Sequence variants of a minibinder against Veg protein

The target was Veg protein, with the sequence: MVDKLHLQQLKKDIEALKGEKVLIRANKGRKKMIEVEGILENTYSNIFVVKFPIDRECKQYRCVTYTYSDLITNTVEIILCKTNTKVSVM

The starting binder had the sequence: SEREKREARREARRLFREAEDYVREMERRYRRRQGDGNRMMMRAFRGQGRFVREAYEDYLRAIDEGDYSPEDFDFGMRRLMRIALAIAADQ

Structure prediction before any mutation:
């Protein structure tokens, strides 16, 4: 269970990373893990959006929406690339 | 068996259409409350629709190959629906 104060702090931590290169680590099920680098494009009250290149030359991007609940449940992890630090949920 | 695969495809199609309809309904709900304002949110809804379709198509291929999990598909599809709800509930 995550209380209101932890959620508020998590939101602040993620908001501070807007524009930064991040690594998204997500479990796709059945022992499949995905690690993809993208840019934290926008943050909102319930969600945040990361853009990922869809081509080798990084000319085209797709946006993927995540929820803060994804981070709380460890369904998704977000790591700041320049410091290689995971954003804490505790 | 081929019978199990046929059943899995039928169930997958049903959930796929449910998820498509749900994402569209969440987009409509957002528009009623927020007007035509946030372009990123509209893009996010289109992205959810794209992911729903991609997950379905990937699952059909997994069924054809005989290495599939109805449980994982259900979980993933329902998560995509929950994300659509979260977008719609956003300010």
């Amino acid at each position: 269970m995550v209380d209101k104060l932890h959620l508020q702090q998590l939101k602040k931590d993620i908001e501070a990373l807007k524009g930064e290169k991040v690594l998204i680590r997500a479990n796709k099920g059945r022992k499949k893990m995905i690690e993809v680098e993208g840019i934290l494009e926008n943050t909102y009250s319930n969600i945040f959006v990361v853009k990922f290149p869809i081509d080798r030359e990084c000319k085209q991007y797709r946006c993927v929406t995540y929820t803060y609940s994804d981070l709380i449940t460890n369904t998704v992890e977000i790591i700041l690339c320049k410091t290689n630090t995971k954003v804490s949920v505790m | 068996s081929e019978r199990e695969k046929r059943e899995a495809r039928r169930e997958a199609r049903r959930l796929f259409r449910e998820a498509e309809d749900y994402v569209r309904e969440m987009e409509r709900r957002y528009r009623r409350r927020q007007g035509d304002g946030n372009r990123m949110m509209m893009r996010a809804f289109r992205g959810q629709g794209r992911f729903v379709r991609e997950a379905y198509e990937d699952y059909l291929r997994a069924i054809d190959e005989g290495d599939y999990s109805p449980e994982d598909f259900d979980f993933g599809m329902r998560r995509l629906m929950r994300i659509a709800l979260a977008i719609a509930a956003d300010q």

None of these binders was made or tested, and all structures and binding outcomes are computed predictions.

The first design carried p.Glu54Lys and was predicted to bind less strongly than the starting binder, which remained the running best. Glu54, in helix 2 of the binder, had formed a salt bridge with target Arg62. With lysine there, the binder could not be placed reliably on the target. The charge reversal probably turned an attraction to the arginine into a repulsion.

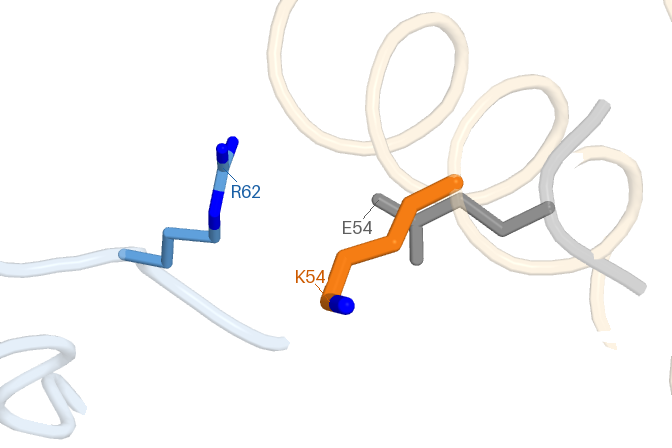
The p.Glu54Lys edit beside target Arg62, with the old side chain in gray, the new one in orange and the target in blue. Only one of the repeated predictions is pictured each time, with dashes for its possible hydrogen bonds; the text counts only contacts that most of the models share.

In the model, p.Met41Val appeared to leave the binder worse at binding the target, and it was not kept. Met41, in binder helix 2, had rested against target Tyr44 and Ile47, whereas the valine design gave no dependable complex. A short, branched side chain may be unable to reach this hydrophobic patch as flexible methionine does.

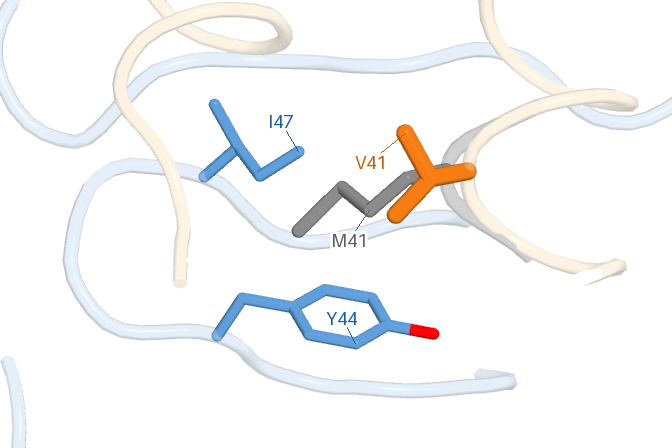
The p.Met41Val edit with target Tyr44 and Ile47.

The p.Asp90Glu mutant was expected to bind far more avidly than the running best and took its place. Asp90, in the loop at the binder's C-terminal end, had touched target Ser45 and hydrogen-bonded to its side chain and to the backbone of Ser45 and Asn46. Glutamate kept these interactions, added a hydrogen bond to the backbone of target Ile47, and packed along the whole stretch from Tyr44 to Ile47. Its extra methylene probably let the carboxylate settle deeper against this target loop, where backbone amides make good partners for an acid.

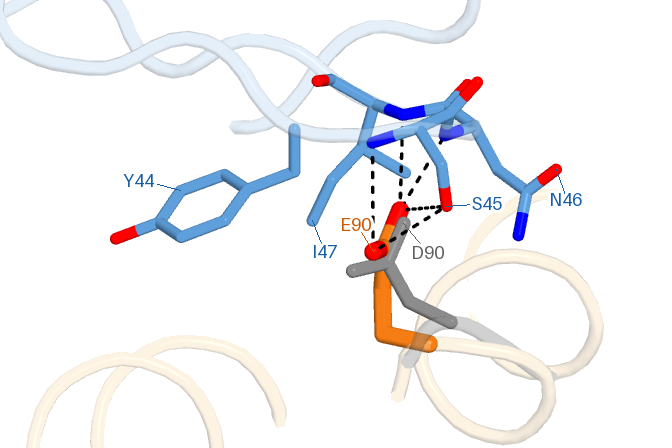
The p.Asp90Glu edit with target Tyr44, Ser45, Asn46 and Ile47.

Evaluation of p.Ala44Val/p.Glu54Asp predicted far weaker binding than for the running best, and both edits were dropped. In binder helix 2, Ala44 had grazed target Thr65, and Glu54 had paired with target Arg62. No reliable complex emerged for the new design. Valine may have crowded the interface, or the shorter acid may have reached the arginine less well, but the two effects could not be separated.

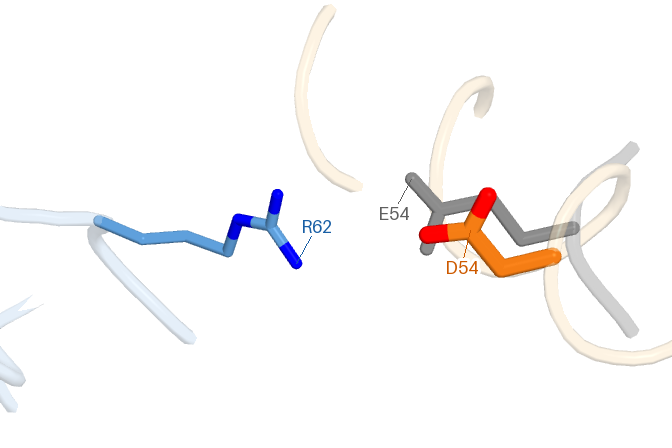
The p.Glu54Asp edit with target Arg62.

When p.Asp67Glu/p.Glu90Leu was assessed, its computed binding fell far below that of the running best, which was retained. Binder loop residue Asp67 had only brushed target Arg30. The binder now sat differently, with Glu67 lying against target Glu41, a like charge, and Asn42, and hydrogen-bonding to Asn42 and Tyr44. Binder Leu90 held no lasting contact. Leucine cannot replace the hydrogen bonds of Glu90 to the target loop, which plausibly contributed, although neither edit was tried alone.

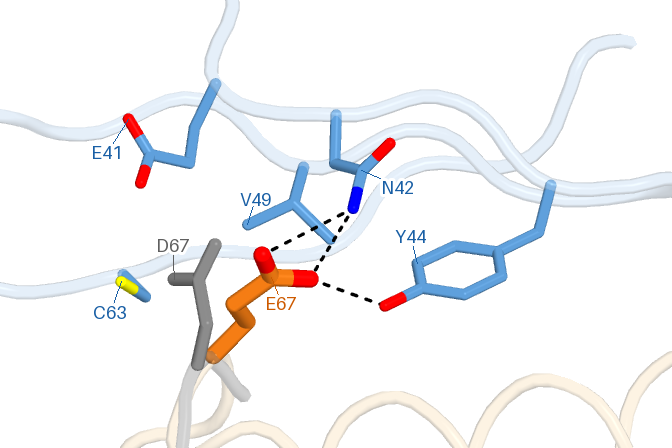
The p.Asp67Glu edit with target Glu41, Asn42, Tyr44, Val49 and Cys63, the old binder being overlaid on the new pose.

As modelled, p.Gly76Glu left the binder about as good at binding as the running best and was not carried forward. Neither glycine nor glutamate at this helix 3 position kept in contact with the target. Binder Arg79 gained packing against target Asp70, with no evident benefit.

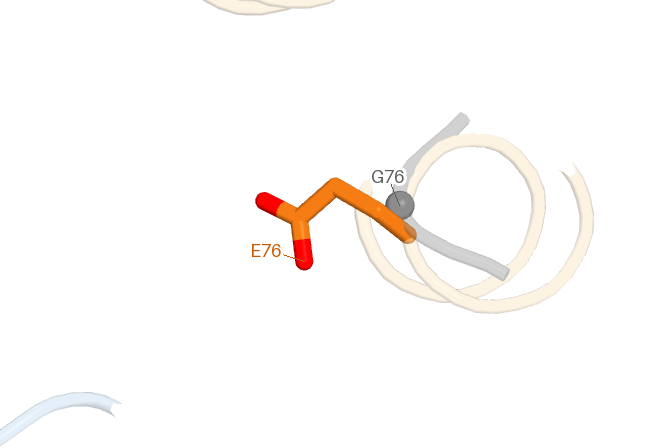
The p.Gly76Glu edit, with no target residue near enough to be drawn.

The p.Phe51Tyr/p.Ile83Asn mutant was predicted to bind far less avidly than the running best and was discarded. Phe51 in binder helix 2 had lain against target Arg62 and Val64, and Ile83 in helix 3 against target Thr65 and Thr67. The new design had no trustworthy placement. Both edits added polar groups facing a target strand, where burial without hydrogen-bond partners would be costly, but their separate shares were unknown.

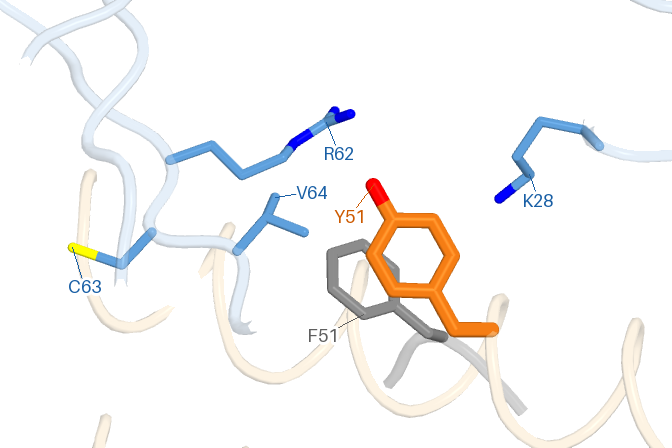
The p.Phe51Tyr edit with target Lys28, Arg62, Cys63 and Val64.

On evaluation, p.Ala62Asp was predicted to bind more strongly than the running best, and it was carried forward alongside Glu90. Ala62, in binder helix 2, had made no persistent contact. Aspartate packed against target Arg30 and formed a salt bridge with it, and binder Asp72 also came to rest on that arginine. The gain probably came from giving this positively charged target loop a complementary acid.

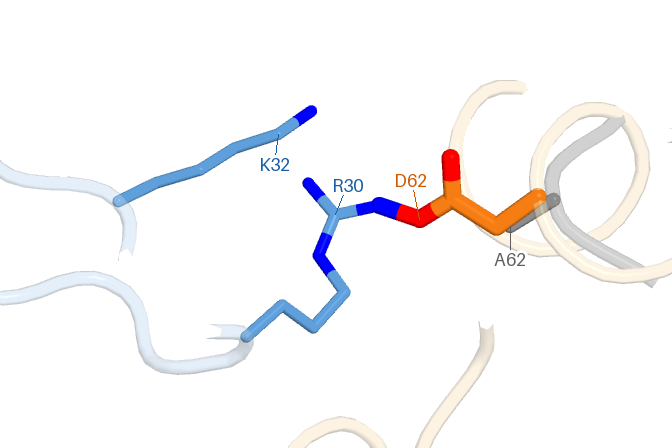
The p.Ala62Asp edit with target Arg30 and Lys32.

Binding was then assessed for p.Asp62Leu, which was computed to bind far less strongly than the running best and was not kept. Binder Leu62 lost both the salt bridge and the packing with target Arg30, and binder Arg43 lost its contact with target Cys63. At this stage the interface seemed to depend on the interaction with Arg30, for which leucine offered no substitute.

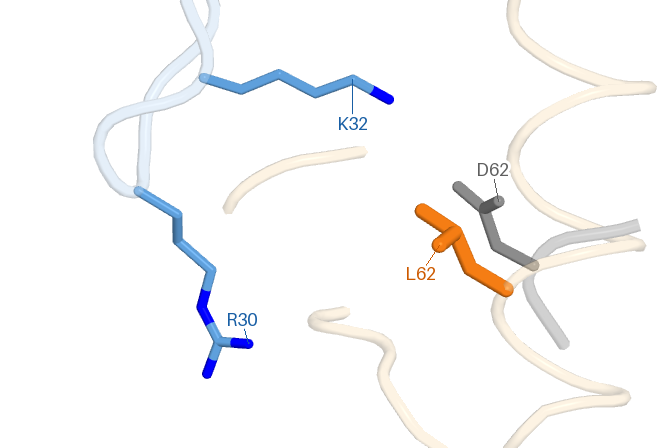
The p.Asp62Leu edit with target Arg30 and Lys32.

In the model, p.Met40Pro/p.Phe51Asp appeared to make the binder better at binding, and both helix 2 edits joined the running best. Met40 had packed against target Tyr44, which proline only skimmed. At binder position 51, packing on target Val64 gave way to a salt bridge with target Arg62. Binder Arg79 gained packing on target Asp70, while binder Arg43 and Asp72 lost theirs on target Cys63 and Arg30, respectively. The new charge pair was a plausible source of the gain, but neither edit was isolated.

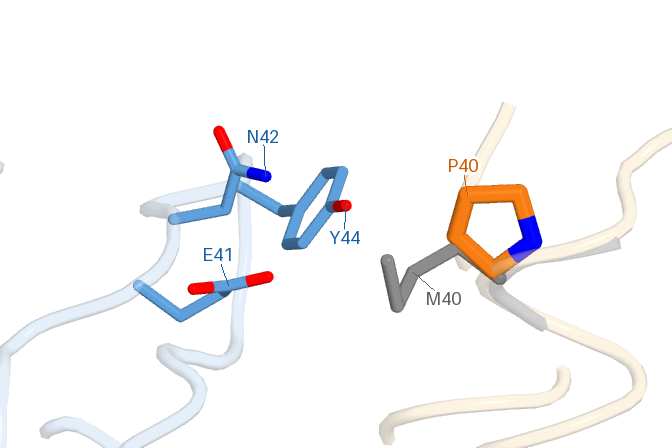
The p.Met40Pro edit with target Glu41, Asn42 and Tyr44.

The p.Asp62Trp mutant was expected to bind much as the running best did, so aspartate stayed. Binder Trp62 gave up the salt bridge with target Arg30 and instead lay against target Gly29 and Arg30. Packing by the broad indole ring may have compensated, or the salt bridge may have mattered less once the binder carried Pro40 and Asp51.

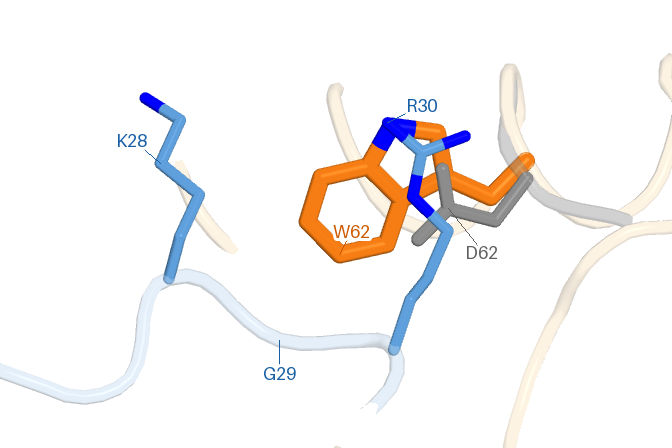
The p.Asp62Trp edit with target Lys28, Gly29 and Arg30.

Evaluation of p.Asp51Glu predicted binding about as strong as that of the running best, and the edit was not adopted. Binder Glu51 preserved the salt bridge with target Arg62 and added contact with target Val64. Between these two acids, the shared charge appeared to matter more than length.

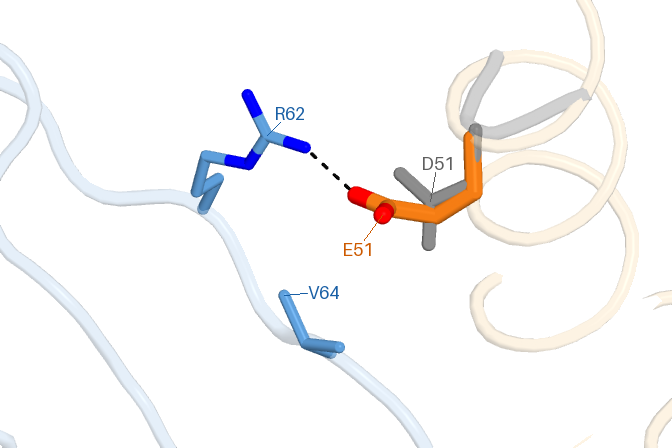
The p.Asp51Glu edit with target Arg62 and Val64.

When p.Asp62Leu/p.Ile83Thr was assessed, its computed binding roughly matched that of the running best, which stayed unchanged. Binder Thr83 packed against target Thr65 and Thr67 as isoleucine had, perhaps because both are branched at the beta carbon. Binder Leu62 again lost the link to target Arg30, and the salt bridges from binder Asp58 to target Lys28 and from binder Asp67 to Arg30 also disappeared. Binder Glu90 gained packing on target Asn46. The contacts did not explain why leucine was tolerated here after its earlier large cost; both the background and the accompanying edit differed.

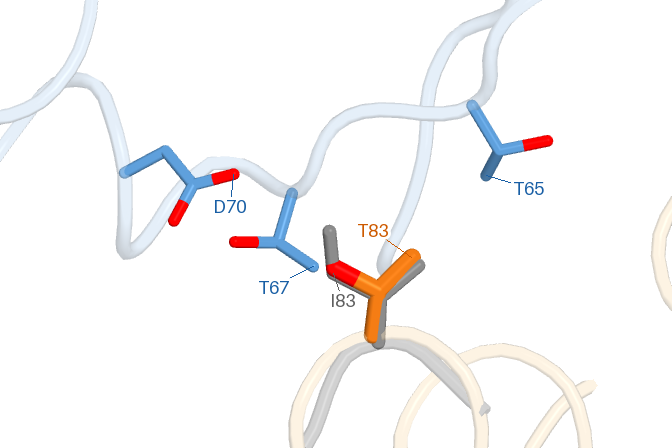
The p.Ile83Thr edit with target Thr65, Thr67 and Asp70.

As modelled, p.Ala86Leu/p.Glu90Val left the binder far worse at binding, and the pair was dropped. Ala86, in binder helix 3, had lightly touched target Asn46, Ile47 and Thr67, and leucine packed more fully on Asn46 and Ile47. Binder Val90 still met target Tyr44 and Ile47 but made none of the glutamate's hydrogen bonds. Binder Met41, Asp72 and Arg79 also lost packing, although binder Arg43 gained a salt bridge with target Glu41. As with Leu90, the missing hydrogen bonds were a likely cause, though added bulk at position 86 could also have contributed.

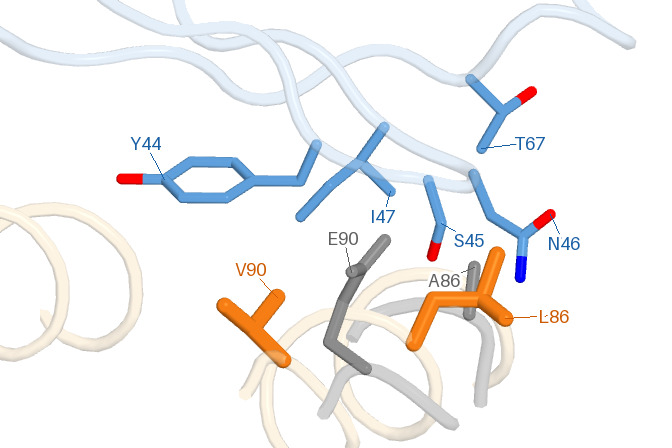
The p.Ala86Leu/p.Glu90Val edits with target Tyr44, Ser45, Asn46, Ile47 and Thr67.

The p.Ala44Ser/p.Arg79Pro mutant was predicted to bind far less avidly than the running best and was set aside. Binder Ser44 hydrogen-bonded to target Thr65, which alanine had scarcely reached, but Pro79 lost the arginine's salt bridge and packing with target Asp70. The binder shifted: its Asp58 switched from target Lys28 to Arg30, its Asp67 lost the salt bridge with Arg30, and its Asp72 left target Gly29. Proline may have distorted helix 3 as well as removing a charge, although the serine could not be cleared of a role.

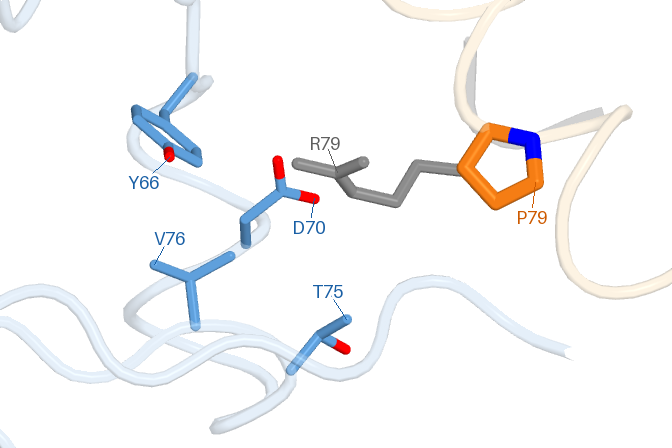
The p.Arg79Pro edit with target Tyr66, Asp70, Thr75 and Val76.

On evaluation, p.Gln48Asn was predicted to bind about as strongly as the running best and was not retained. Gln48, in binder helix 2, had made only glancing contact with target Thr65, and the shorter asparagine made none that lasted. Binder Glu90 gained packing on target Asn46. The glutamine's contact seemed to contribute little.

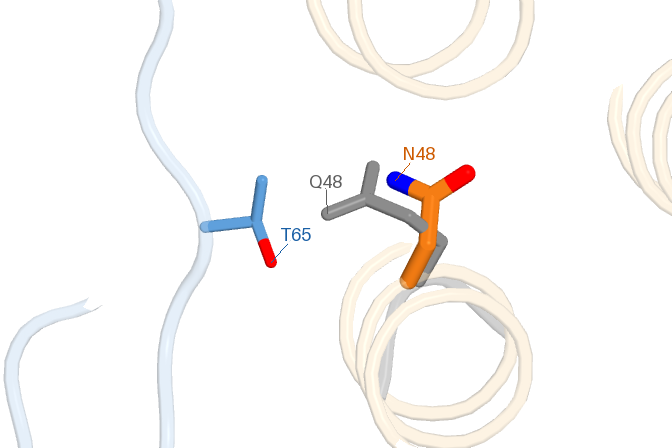
The p.Gln48Asn edit with target Thr65.

Binding was assessed for p.Ile87Leu, which was computed to bind less strongly than the running best, so isoleucine stayed. Both residues packed from binder helix 3 onto target Ile47 and Thr65. Elsewhere, binder Met41, Asp72 and Arg79 lost their packing on target Ile47, Gly29 and Asp70, respectively, while binder Arg43 gained a salt bridge with target Glu41. Moving the side-chain branch may have altered the fit enough to loosen these other contacts.

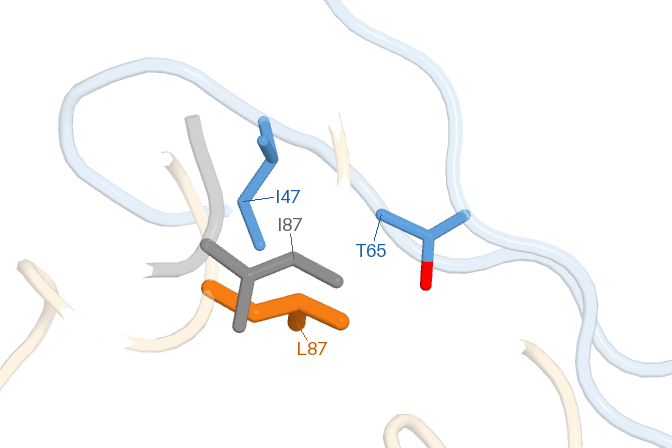
The p.Ile87Leu edit with target Ile47 and Thr65.

In the model, p.Met41Tyr/p.Ala86Tyr appeared to leave the binder far worse at binding, and neither edit was kept. Binder Tyr41 retained the methionine's contact with target Tyr44 but not with Ile47. Binder Tyr86 pressed on target Asn46 and Thr67, which alanine had only brushed. Binder Glu90 lost its hydrogen bond to the Asn46 side chain, and binder Asp72 its contact with target Gly29. Either ring, or both, may have been too bulky for this part of the interface.

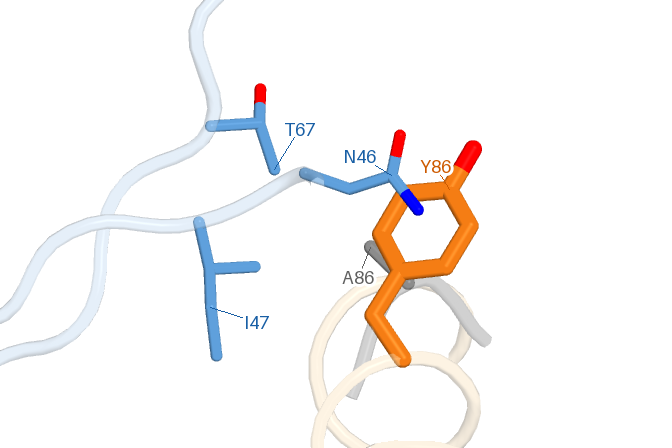
The p.Ala86Tyr edit with target Asn46, Ile47 and Thr67.

The p.Glu54Asp/p.Asp67Glu mutant was expected to bind much as the running best did and was not adopted. Binder Asp54 maintained the salt bridge with target Arg62. Binder Asp67 had held target Arg30 through a salt bridge and a backbone hydrogen bond, whereas Glu67 hardly met it, and binder Asp58 lost its pairing with target Lys28. Tolerance of both edits suggested that Val44 and Leu90 had driven the earlier losses in which these edits took part, although the background had since changed.

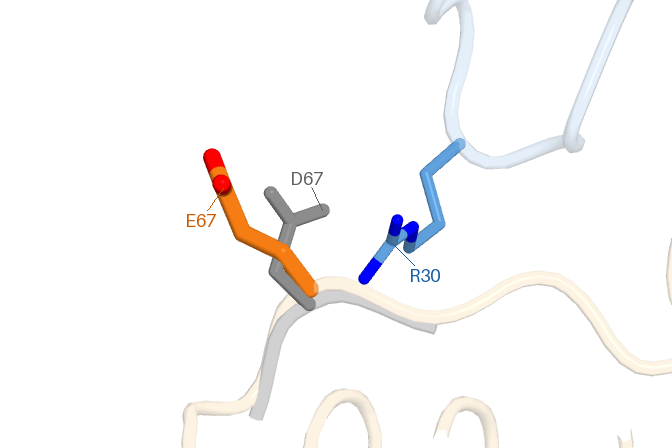
The p.Asp67Glu edit with target Arg30.

The best design overall was p.Met40Pro/p.Phe51Asp/p.Ala62Asp/p.Asp90Glu. It was predicted to bind far more strongly than the starting binder, and its interface was modelled with confidence.

Its sequence was: SEREKREARREARRLFREAEDYVREMERRYRRRQGDGNRPMMRAFRGQGRDVREAYEDYLRDIDEGDYSPEDFDFGMRRLMRIALAIAAEQ

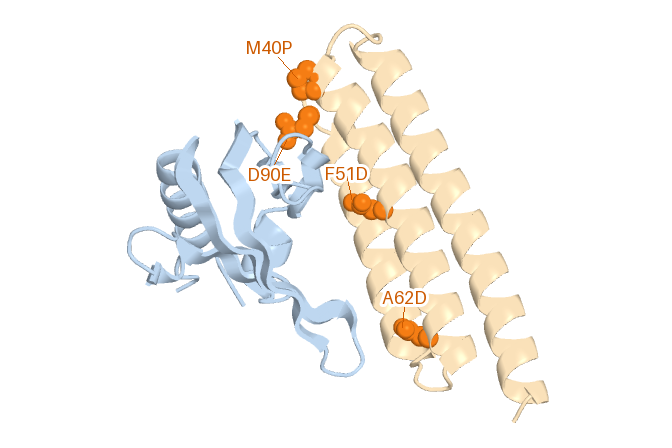
The whole final complex, with the target in pale blue, the binder in pale orange and the side chains that differ from the start as orange spheres.

Taken together, the predictions favored glutamate at binder position 90, long enough to hydrogen-bond along the target backbone from Ser45 to Ile47. Nearby they favored closely fitted packing, with binder Met41 on target Tyr44 and Ile47, binder Ile87 on target Ile47 and Thr65, and isoleucine, or possibly threonine, at binder position 83 on target Thr65 and Thr67. They also favored complementary charges: an acid of either length at binder positions 51 and 54 facing target Arg62, and binder Arg79 facing target Asp70. Binder Asp62 helped when introduced and, with Asp58 and Asp67, formed an acidic patch facing target Lys28 and Arg30, although those salt bridges proved dispensable in some later designs.

The predictions disfavored lysine at binder position 54, valine at 41, leucine at 87 and, in one background, leucine at 62. On the less direct evidence of paired edits, they also argued against a hydrophobic residue at 90, proline at 79, asparagine at 83, valine at 44 and added bulk at 41 or 86.